# Side-chain chemistry at a malonyl transacylase surface

This site posed a problem of mixed chemistry: greasy side chains lay beside amides and exposed backbone, with positive charges nearby. A binder had to cover the nonpolar surface without stranding the polar groups. The target was malonyl CoA-acyl carrier protein transacylase from a Marinimicrobia bacterium, and the binder was a 68-residue minibinder. Nothing here was measured; every structure and outcome was computed.

Target sequence: MNKDKLTFLFPGQGSQYKGMGSNIYKKFKIIKNLYLEASDILGYDLKKISFDTNSNQINKTIYTQPAIFTYNIAIDRILKKFNYHPKSVAGHSLGEYSALVSNGCISFENALNIIKHRAKLMDSCGIKRPGKMAAVINLGINDIKNIISLSKTNIVIANYNSNKQIIVSGDSKDIENFISYCKKNKIRGIIPLNVSGAFHSPLMEDAKISLEKIINNTKFNDVNIPIYQNYMPEKHIKGNKIKNNLINQLTAPVLWLDTVNNIVSDNFTDFIEVGPSNVLKNLNKNINKNINNVDYKELIKE

Starting binder: MRRLTEEERERLDDLFEAFFDSPAVLEYLREEFGEEFDEFYEKLKKGEQVEISDELYDTLMLILSIVI

Here is the predicted structure of the unmutated complex.
């Protein structure tokens, strides 16, 4: 691993699992206060939801986002204690908040306060504006755009995740019609997702408006470690620019494919996925061949 | 032919537990892979090791990488 080329990548929804955090909580004293602090901010015992191996509560959006964020920051702190410091950061949707804490743009407390509201707003917006999402695998982006047009639906691309994975988002009926169109035309690889709304679509406008008020009241610092952002996937260091990009995230596509390629083009080729699983590591294998993935578990052995 | 790591098997067990509430993924995999998937899924539920085709392995890794 070349530490001068090190990037931390922070995953979002899809990276969670039942029981996550229990093992690192037992092993690392440094992060025990983090889970207490998180629980105080959230108003519930996060450990009871995250560490439970029997309950599906962690898969509810209102719990998923704080649980992933807190796990991400726990690993970030452990890595830094072991003297692993990133030269750049990026996060996938929810994970962008983890990246902003890691590079010092926003505090853990302020970020988790935003996330507490983000999770609730996205969930309640999905109830008011019924929406769905579906993964499309093994199809090219131009083919997917053509299929969307031919299906005569008003769905959008929510995530450009890799050359082999796109996420579509929209009104529940439009997603259902898109799936039916694909089935009738023998277009395979459409996987409906079990999510509470049409994330990263115009249907999130009310959530964006409410979240913008909270984000505007939060201090964003200028940083020395750049972030690559989902809305505008080049590197950024100015707190006001970072804030404005984050405000636009919910209703715009996550430009992950471009984000990863821009990081590599800027000569940051050594990646650590700082999160509970390997979702980004696996995703990035279908984006760029010039990535050296390093497993943090090998770095934090005593 | 490929074998899943212990971590990959644990992740897939969790995914397929959730997929009983979202049967579309199982329908897709059965349509795409037929008896190979049925044999894999039965052995996975029993905790048995199974070797699978590169194609099924690659598709499972794509599904495991879904993030929103």
């Amino acid at each position: 691993m070349n530490k001068d080329k090190l990037t931390f990548l922070f995953p979002g929804q899809g990276s969670q699992y039942k029981g996550m955090g229990s093992n690192i909580y037992k092993k690392f004293k440094i992060i025990k206060n983090l889970y207490l602090e998180a629980s105080d901010i959230l108003g519930y015992d996060l450990k009871k939801i995250s560490f439970d191996t029997n309950s599906n509560q962690i898969n509810k959006t209102i719990y998923t986002q704080p649980a992933i964020f807190t796990y991400n920051i726990a690993i970030d702190r452990i890595l830094k204690k072991f003297n692993y410091h990133p030269k750049s950061v990026a996060g996938h949707s929810l994970g962008e908040y983890s990246a902003l804490v890691s590079n010092g743009c926003i505090s853990f407390e302020n970020a988790l306060n935003i996330i507490k509201h983000r999770a609730k707003l996205m969930d309640s917006c999905g109830i008011k504006r019924p929406g769905k999402m579906a993964a499309v695998i093994n199809l090219g982006i131009n083919d997917i755009k053509n299929i969307i047009s031919l299906s005569k639906t008003n769905i959008v691309i929510a995530n450009y995740n890799s050359n082999k994975q796109i996420i579509v988002s929209g009104d529940s009926k439009d997603i259902e019609n898109f799936i039916s169109y694909c089935k009738k035309n023998k277009i395979r690889g459409i996987i409906p997702l079990n999510v509470s709304g049409a994330f990263h679509s115009p249907l999130m406008e009310d959530a964006k408006i409410s979240l913008e008020k909270i984000i505007n009241n939060t201090k964003f610092n200028d940083v020395n470690i750049p972030i690559y952002q989902n809305y505008m996937p080049e590197k950024h260091i100015k707190g006001n620019k970072i804030k404005n990009n984050l405000i636009n995230q919910l209703t715009a596509p996550v430009l992950w494919l471009d984000t990863v390629n821009n990081i590599v083009s800027d000569n940051f080729t050594d990646f650590i996925e700082v999160g509970p699983s390997n979702v980004l590591k696996n995703l990035n294998k279908n984006i760029n061949k010039n990535i050296n993935n390093v497993d943090y578990k090998e770095l934090i052995k005593e | 032919m490929r074998r899943l790591t212990e971590e990959e098997r644990e992740r897939l067990d969790d995914l397929f537990e959730a997929f009983f509430d979202s049967p579309a993924v199982l329908e897709y995999l059965r349509e795409e892979f037929g008896e190979e998937f049925d044999e894999f899924y039965e052995k996975l539920k029993k905790g048995e090791q199974v070797e699978i085709s590169d194609e099924l392995y690659d598709t499972l890794m794509l599904i495991l990488s879904i993030v929103i």

The binder's second helix lay along target residues 188–192, while its tail, Ile66 to Ile68, reached toward the target's Gln13, His92 and Met133. Each trial made two changes to the template, the best design up to that point, so neither change could be credited alone.

## Trial 1: p.Glu17Gln and p.Leu62Ser

The pair p.Glu17Gln and p.Leu62Ser was predicted to be a setback. Serine kept the backbone hydrogen bond to target Gln165 but lost leucine's packing against Lys164, a plausible cost of shortening the side chain. Binder position 17 only grazed target Lys18, before and after.

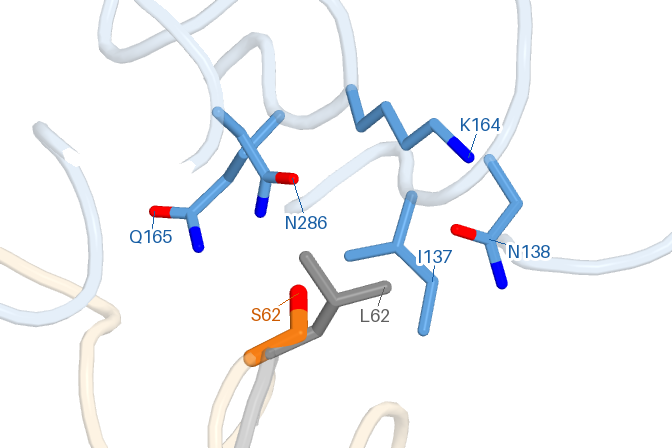
The p.Leu62Ser change near target Lys164 and Gln165, with the old side chain gray, the new one orange and target residues blue. Here and below, any dashes link polar atoms that lie close in one sampled model; the text counts only contacts that most of the models share.

## Trial 2: p.Glu31Tyr and p.Val67Lys

Of the template and the p.Glu31Tyr/p.Val67Lys variant, the better predicted binder was the template. Tyrosine gained packing on target Arg188. Lysine hydrogen-bonded to the backbone of target Gly12 and Gln13, but the bond to Asn159 disappeared. Enclosing a charge among His92, Val279 and Leu280 of the target may have cost more than the new bonds repaid.

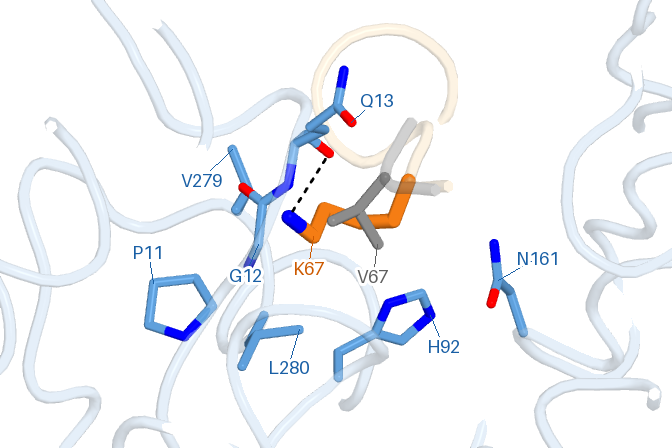
The p.Val67Lys change beside target Gly12, Gln13 and His92.

## Trial 3: p.Leu62Met and p.Ile66His

The computed effect of p.Leu62Met with p.Ile66His on binding was detrimental. Methionine added contact with target Ile137. Histidine, however, kept only Leu193 of isoleucine's target partners, losing Ala135 and Gln165. A flat, polar ring probably suited this spot less than a branched hydrocarbon.

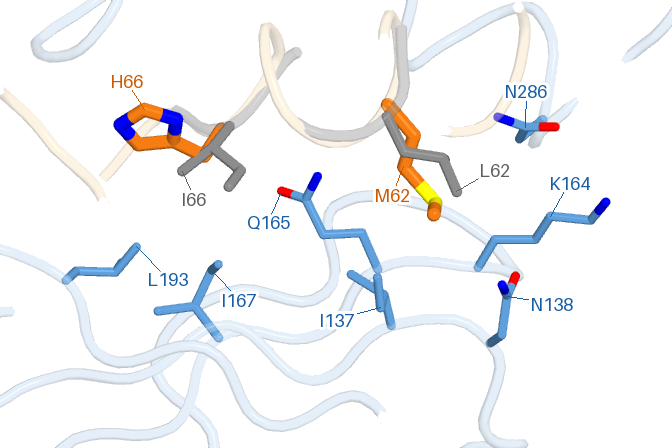
The p.Ile66His and p.Leu62Met changes with target Ile137, Gln165 and Leu193.

## Trial 4: p.Ala24Ser and p.Ile66Tyr

Variant p.Ala24Ser/p.Ile66Tyr was modelled as a compromised binder. Serine still touched target Pro192, and tyrosine retained isoleucine's partners, so those contacts explained little. Binder Val67 did lose its backbone bond to target Asn159, hinting that the larger ring had nudged the tail.

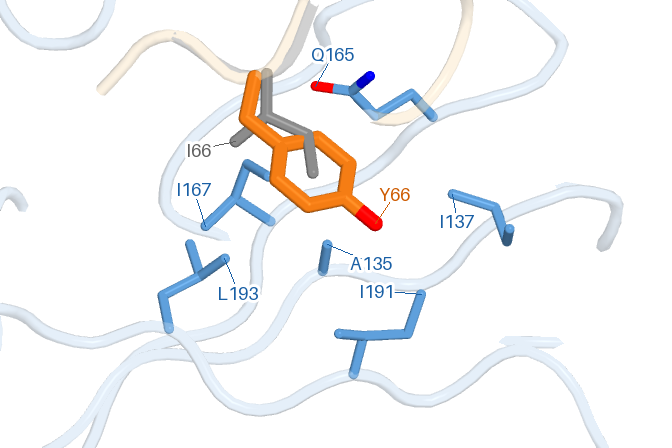
The p.Ile66Tyr change among target Ala135, Gln165 and Leu193.

## Trial 5: p.Asp14Met and p.Ile68Lys

Combining p.Asp14Met with p.Ile68Lys was likely a step backward for predicted binding. Methionine gained packing on target Tyr17. Lysine preserved the backbone bond to target Gln13 and contact with Val195, but gave up packing on Gln13, Met133, Ile167 and Phe199. This largely nonpolar pocket presumably offered little to a charged amine.

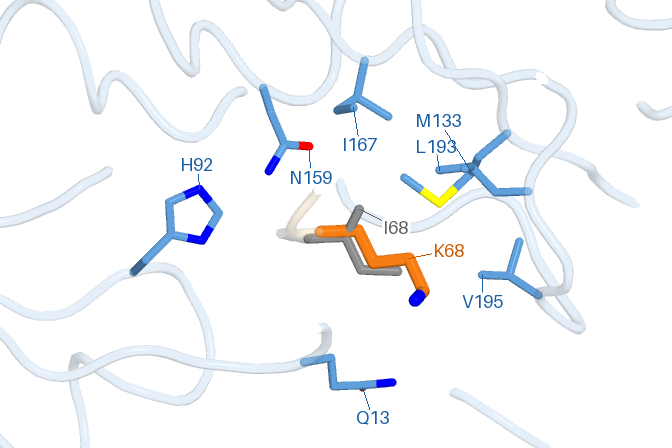
The p.Ile68Lys change near target Met133, Ile167 and Val195.

## Trial 6: p.Glu7Phe and p.Leu62Phe

Between the template and the p.Glu7Phe/p.Leu62Phe variant, neither was the better predicted binder. Binder position 7 traded a salt bridge with target Lys297 for packing on Tyr17 and Ser277. Binder Phe62 spread onto target Ile137 and Asn286 but lost the backbone bond to Gln165. Added packing may have offset the lost polar contacts, and the template was kept.

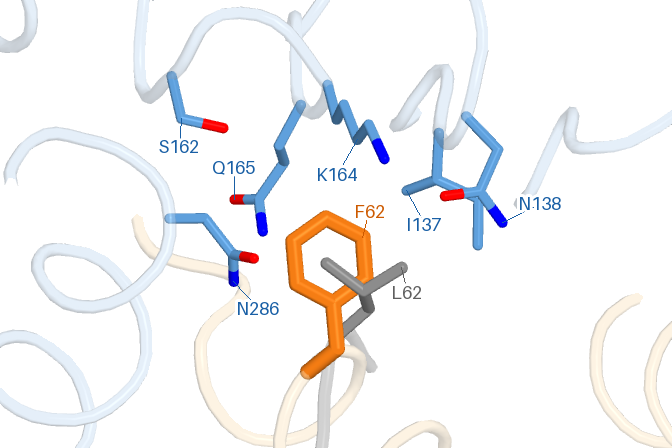
The p.Leu62Phe change with target Ile137, Lys164, Gln165 and Asn286.

## Trial 7: p.Glu32Ile and p.Ile66Gln

The predicted effect of p.Glu32Ile with p.Ile66Gln was unfavorable. Removing the acid abolished a salt bridge with target Arg188. Glutamine still met target Ala135 and Leu193 but no longer Gln165, and it set an amide against hydrocarbon. Either mismatch could have contributed.

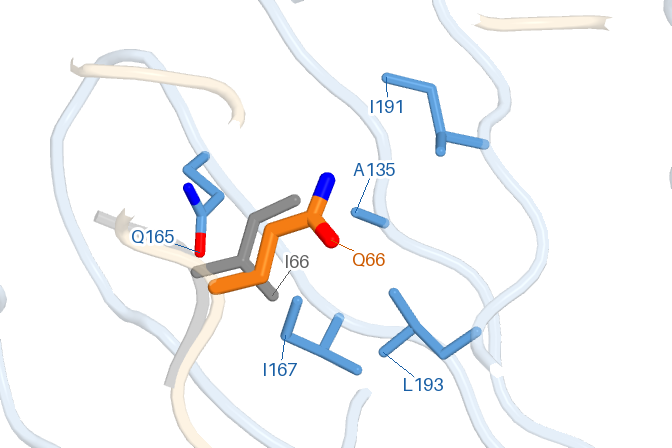
The p.Ile66Gln change beside target Ala135, Gln165 and Leu193.

## Trial 8: p.Ser65Gly and p.Val67Thr

Variant p.Ser65Gly/p.Val67Thr behaved computationally as an improved binder. Threonine, nearly valine's shape but bearing a hydroxyl, added a hydrogen bond to the backbone of target Gln13. It kept the packing on His92 and Val279 and the backbone bonds to Asn159 and Asn161. Unlike lysine, it offered a donor without charge or extra length, which may explain the contrast.

Glycine gave up packing on target Asn282 and Leu283 but bonded to Gln165 through its backbone, and its flexibility perhaps helped the tail settle. Both changes were carried into the new template.

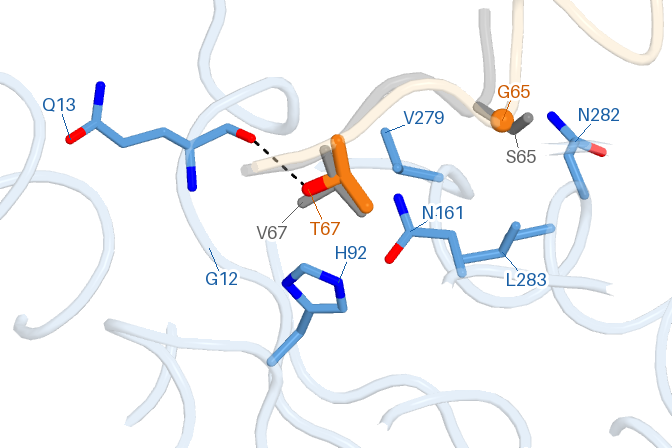
The p.Val67Thr and p.Ser65Gly changes with target Gln13, His92, Val279 and Asn282.

## Trial 9: p.Glu17Ala and p.Phe20Leu

The pairing of p.Glu17Ala and p.Phe20Leu was a predicted setback. In the new template, binder Glu17 formed a salt bridge with target Lys18, and binder Phe20 packed on target Ile191 and Leu193. Alanine lost the bridge, and leucine made only glancing contact. Neighboring backbone bonds to target Pro192 and Asn194 also vanished, suggesting that the whole segment had loosened.

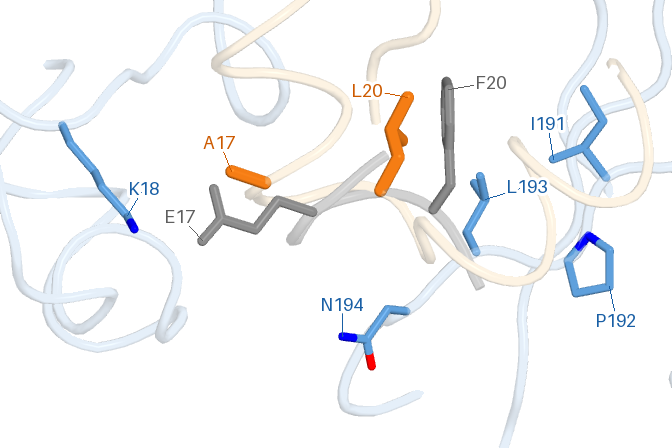
The p.Phe20Leu and p.Glu17Ala changes with target Lys18, Ile191 and Leu193.

## Trial 10: p.Phe19Tyr and p.Asp21Gly

Neither the template nor the p.Phe19Tyr/p.Asp21Gly variant was the stronger predicted binder, so the template stayed. Backbone bonds to target Asn194 and Pro192 were lost. Possibly in compensation, tyrosine hydrogen-bonded to target Gln16, and binder Phe20 found target Gly14 and Val195.

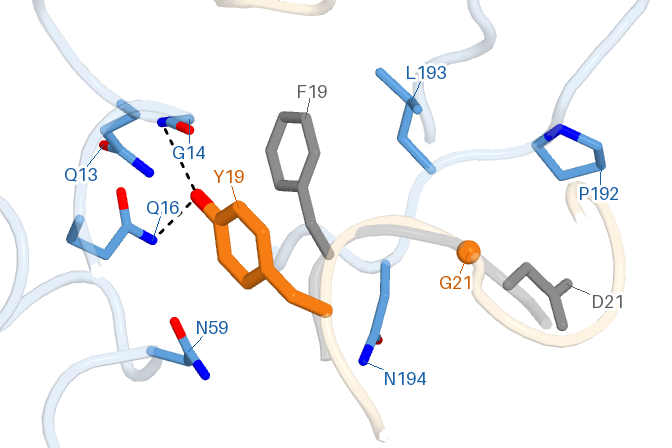
The p.Phe19Tyr and p.Asp21Gly changes near target Gln16, Pro192 and Asn194.

## Trial 11: p.Phe20Pro and p.Glu32Arg

The modelled effect of p.Phe20Pro with p.Glu32Arg on binding was neutral, and neither was kept. Proline packed on target Asn194 instead of Ile191 and Leu193, and the salt bridges to target Arg188 and Lys18 both disappeared. The contacts did not explain this tolerance, but it suggested that neither bridge nor the aromatic ring was indispensable.

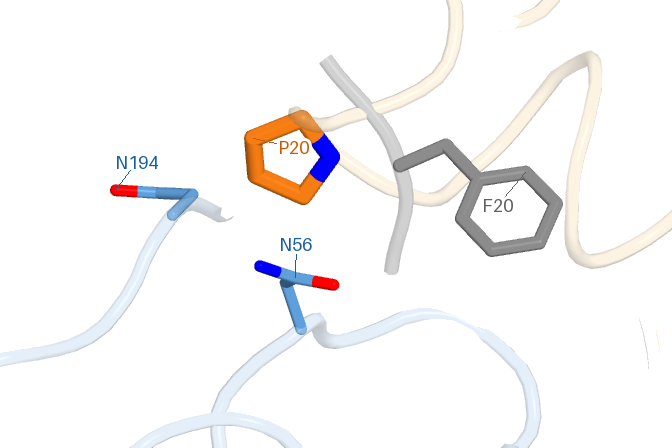
The p.Phe20Pro change near target Asn56 and Asn194, with the old binder laid onto the new pose.

## Trial 12: p.Asp14Tyr and p.Tyr28Leu

Variant p.Asp14Tyr/p.Tyr28Leu emerged as a stronger predicted binder. Where aspartate had only brushed target Tyr17, tyrosine packed on Gln16 and Tyr17 and hydrogen-bonded to Asn59, a good match for its combination of ring and hydroxyl.

At binder position 28, leucine exchanged contacts with target Arg188, Gly189 and Ile191 for Ile190 and Pro192. Binder Val25 also reached that proline, so the smaller residue may have let the helix seat better. Both changes entered the template.

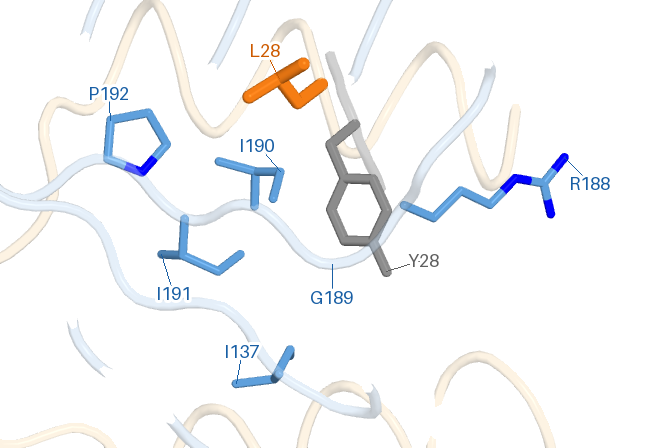
The p.Tyr28Leu change along target Arg188 to Pro192.

## Trial 13: p.Glu17Lys and p.Leu28Lys

Introducing p.Glu17Lys and p.Leu28Lys was likely a loss for predicted affinity. Charge reversal removed the salt bridge with target Lys18 and may have added repulsion. Binder Lys28 still touched target Ile190, but both it and binder Ala24 lost contact with Pro192.

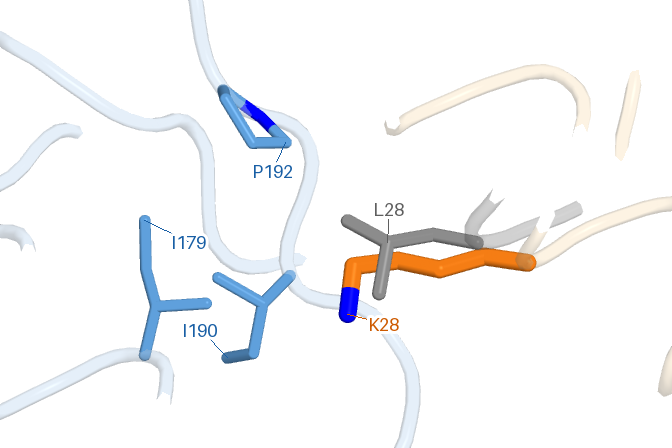
The p.Leu28Lys change beside target Ile190 and Pro192.

## Trial 14: p.Arg11Phe and p.Leu28Tyr

Of the template and the p.Arg11Phe/p.Leu28Tyr variant, the better predicted binder was the template, by a wide margin. Arginine had hydrogen-bonded to the backbone of target Gly14 and Gln16; phenylalanine, lacking side-chain donors, only packed on Ser277. The restored tyrosine left target Ile190 and Pro192 for Ile137, Gly189 and Ile191. Backbone bonds to target Asn194 were also lost, suggesting a wider disruption.

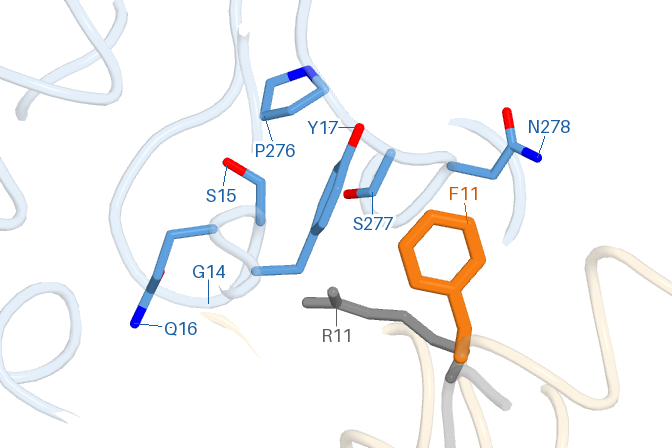
The p.Arg11Phe change near target Gly14, Gln16 and Ser277.

## Trial 15: p.Gly65Tyr and p.Ile66Phe

The computed effect of p.Gly65Tyr with p.Ile66Phe on binding was strongly detrimental. Tyrosine gained packing on target Asn278, Val279 and Asn282, but phenylalanine touched only Leu193, abandoning Ala135, Ile137, Gln165 and Ile191. Adjacent rings may have been too bulky for the tail's path, and distant bonds to target Gln16 and Asn194 broke too.

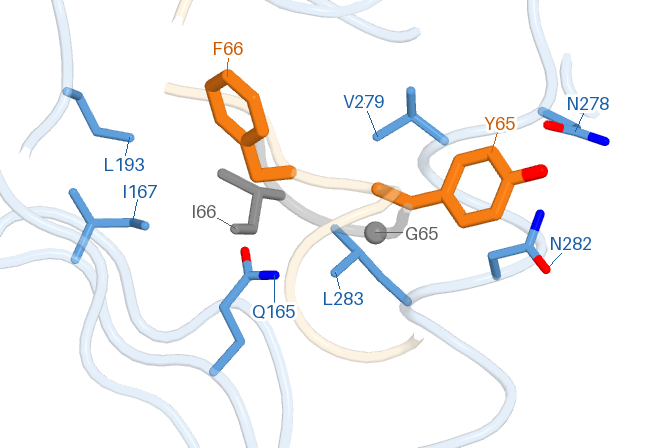
The p.Ile66Phe and p.Gly65Tyr changes with target Leu193, Val279 and Asn282.

## Trial 16: p.Leu15His and p.Glu17Arg

Variant p.Leu15His/p.Glu17Arg behaved as a weaker binder in the model. Histidine, like leucine, scarcely met target Gly14. Arginine lost the bridge to target Lys18 and found no stable partner, echoing the earlier charge reversal. Binder Arg11 also lost its bond to target Gly14.

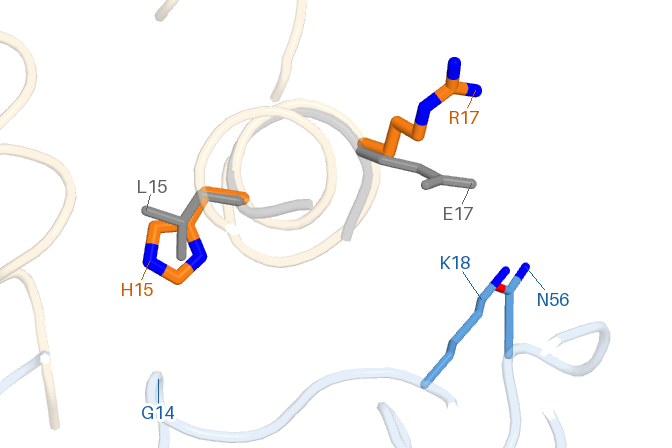
The p.Leu15His and p.Glu17Arg changes near target Gly14 and Lys18.

## Trial 17: p.Glu8Gln and p.Ile68Val

The pair p.Glu8Gln and p.Ile68Val was predicted to be a wash, leaving the template unchanged. Binder position 8 made no lasting contact either way. Valine lost packing on target Gln13, Val195 and Phe199 but kept the backbone bond to Gln13 and, unlike lysine, packed on Met133 and Ile167. Nonpolar character apparently mattered more than filling the whole pocket.

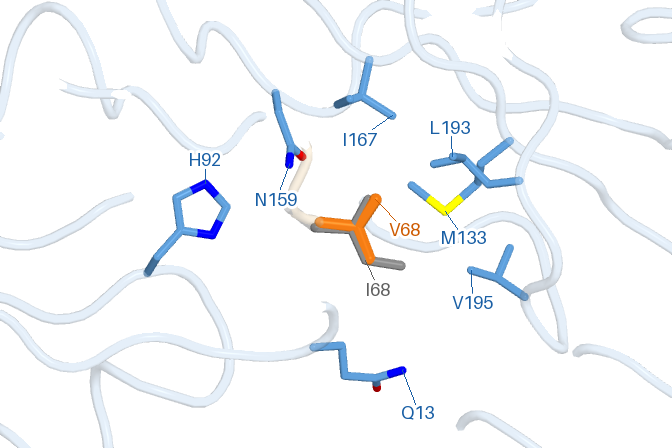
The p.Ile68Val change beside target Gln13, Met133 and Ile167.

## The resulting design

The best design carried p.Asp14Tyr, p.Tyr28Leu, p.Ser65Gly and p.Val67Thr. It was predicted to bind better than the start, with a confidently modelled interface.

Final binder: MRRLTEEERERLDYLFEAFFDSPAVLELLREEFGEEFDEFYEKLKKGEQVEISDELYDTLMLILGITI

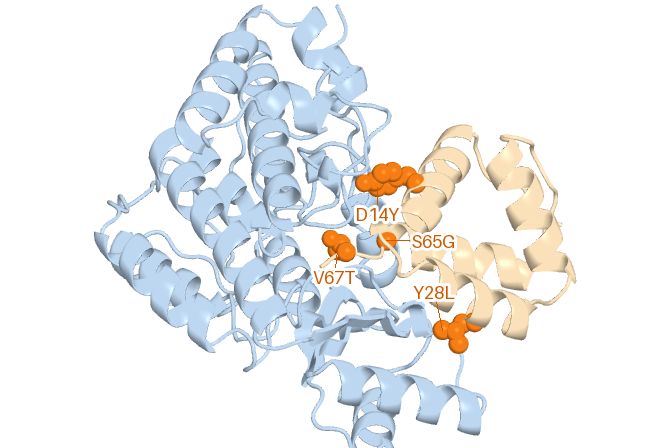
The whole final complex, with the target pale blue, the binder pale orange and side chains that differ from the start as orange spheres.

## What this target wants from a binder

With the caution that changes always came in pairs, the predictions favored a compact binder tail: glycine at 65, isoleucine at 66, threonine at 67 to bond with the target's Gln13 backbone, and isoleucine or valine at 68 against target Met133 and Ile167. Binder position 62 accommodated leucine or phenylalanine.

Elsewhere on the binder, they favored arginine at 11 for donating to the target backbone, tyrosine at 14 against target Gln16, Tyr17 and Asn59, glutamate at 17 facing target Lys18, and leucine at 28 on target Ile190 and Pro192.

The predictions argued against rings or polar groups at binder position 66, bulk at 65, lysine at 28, 67 or 68, positive charge at 17, and losing the donors at 11.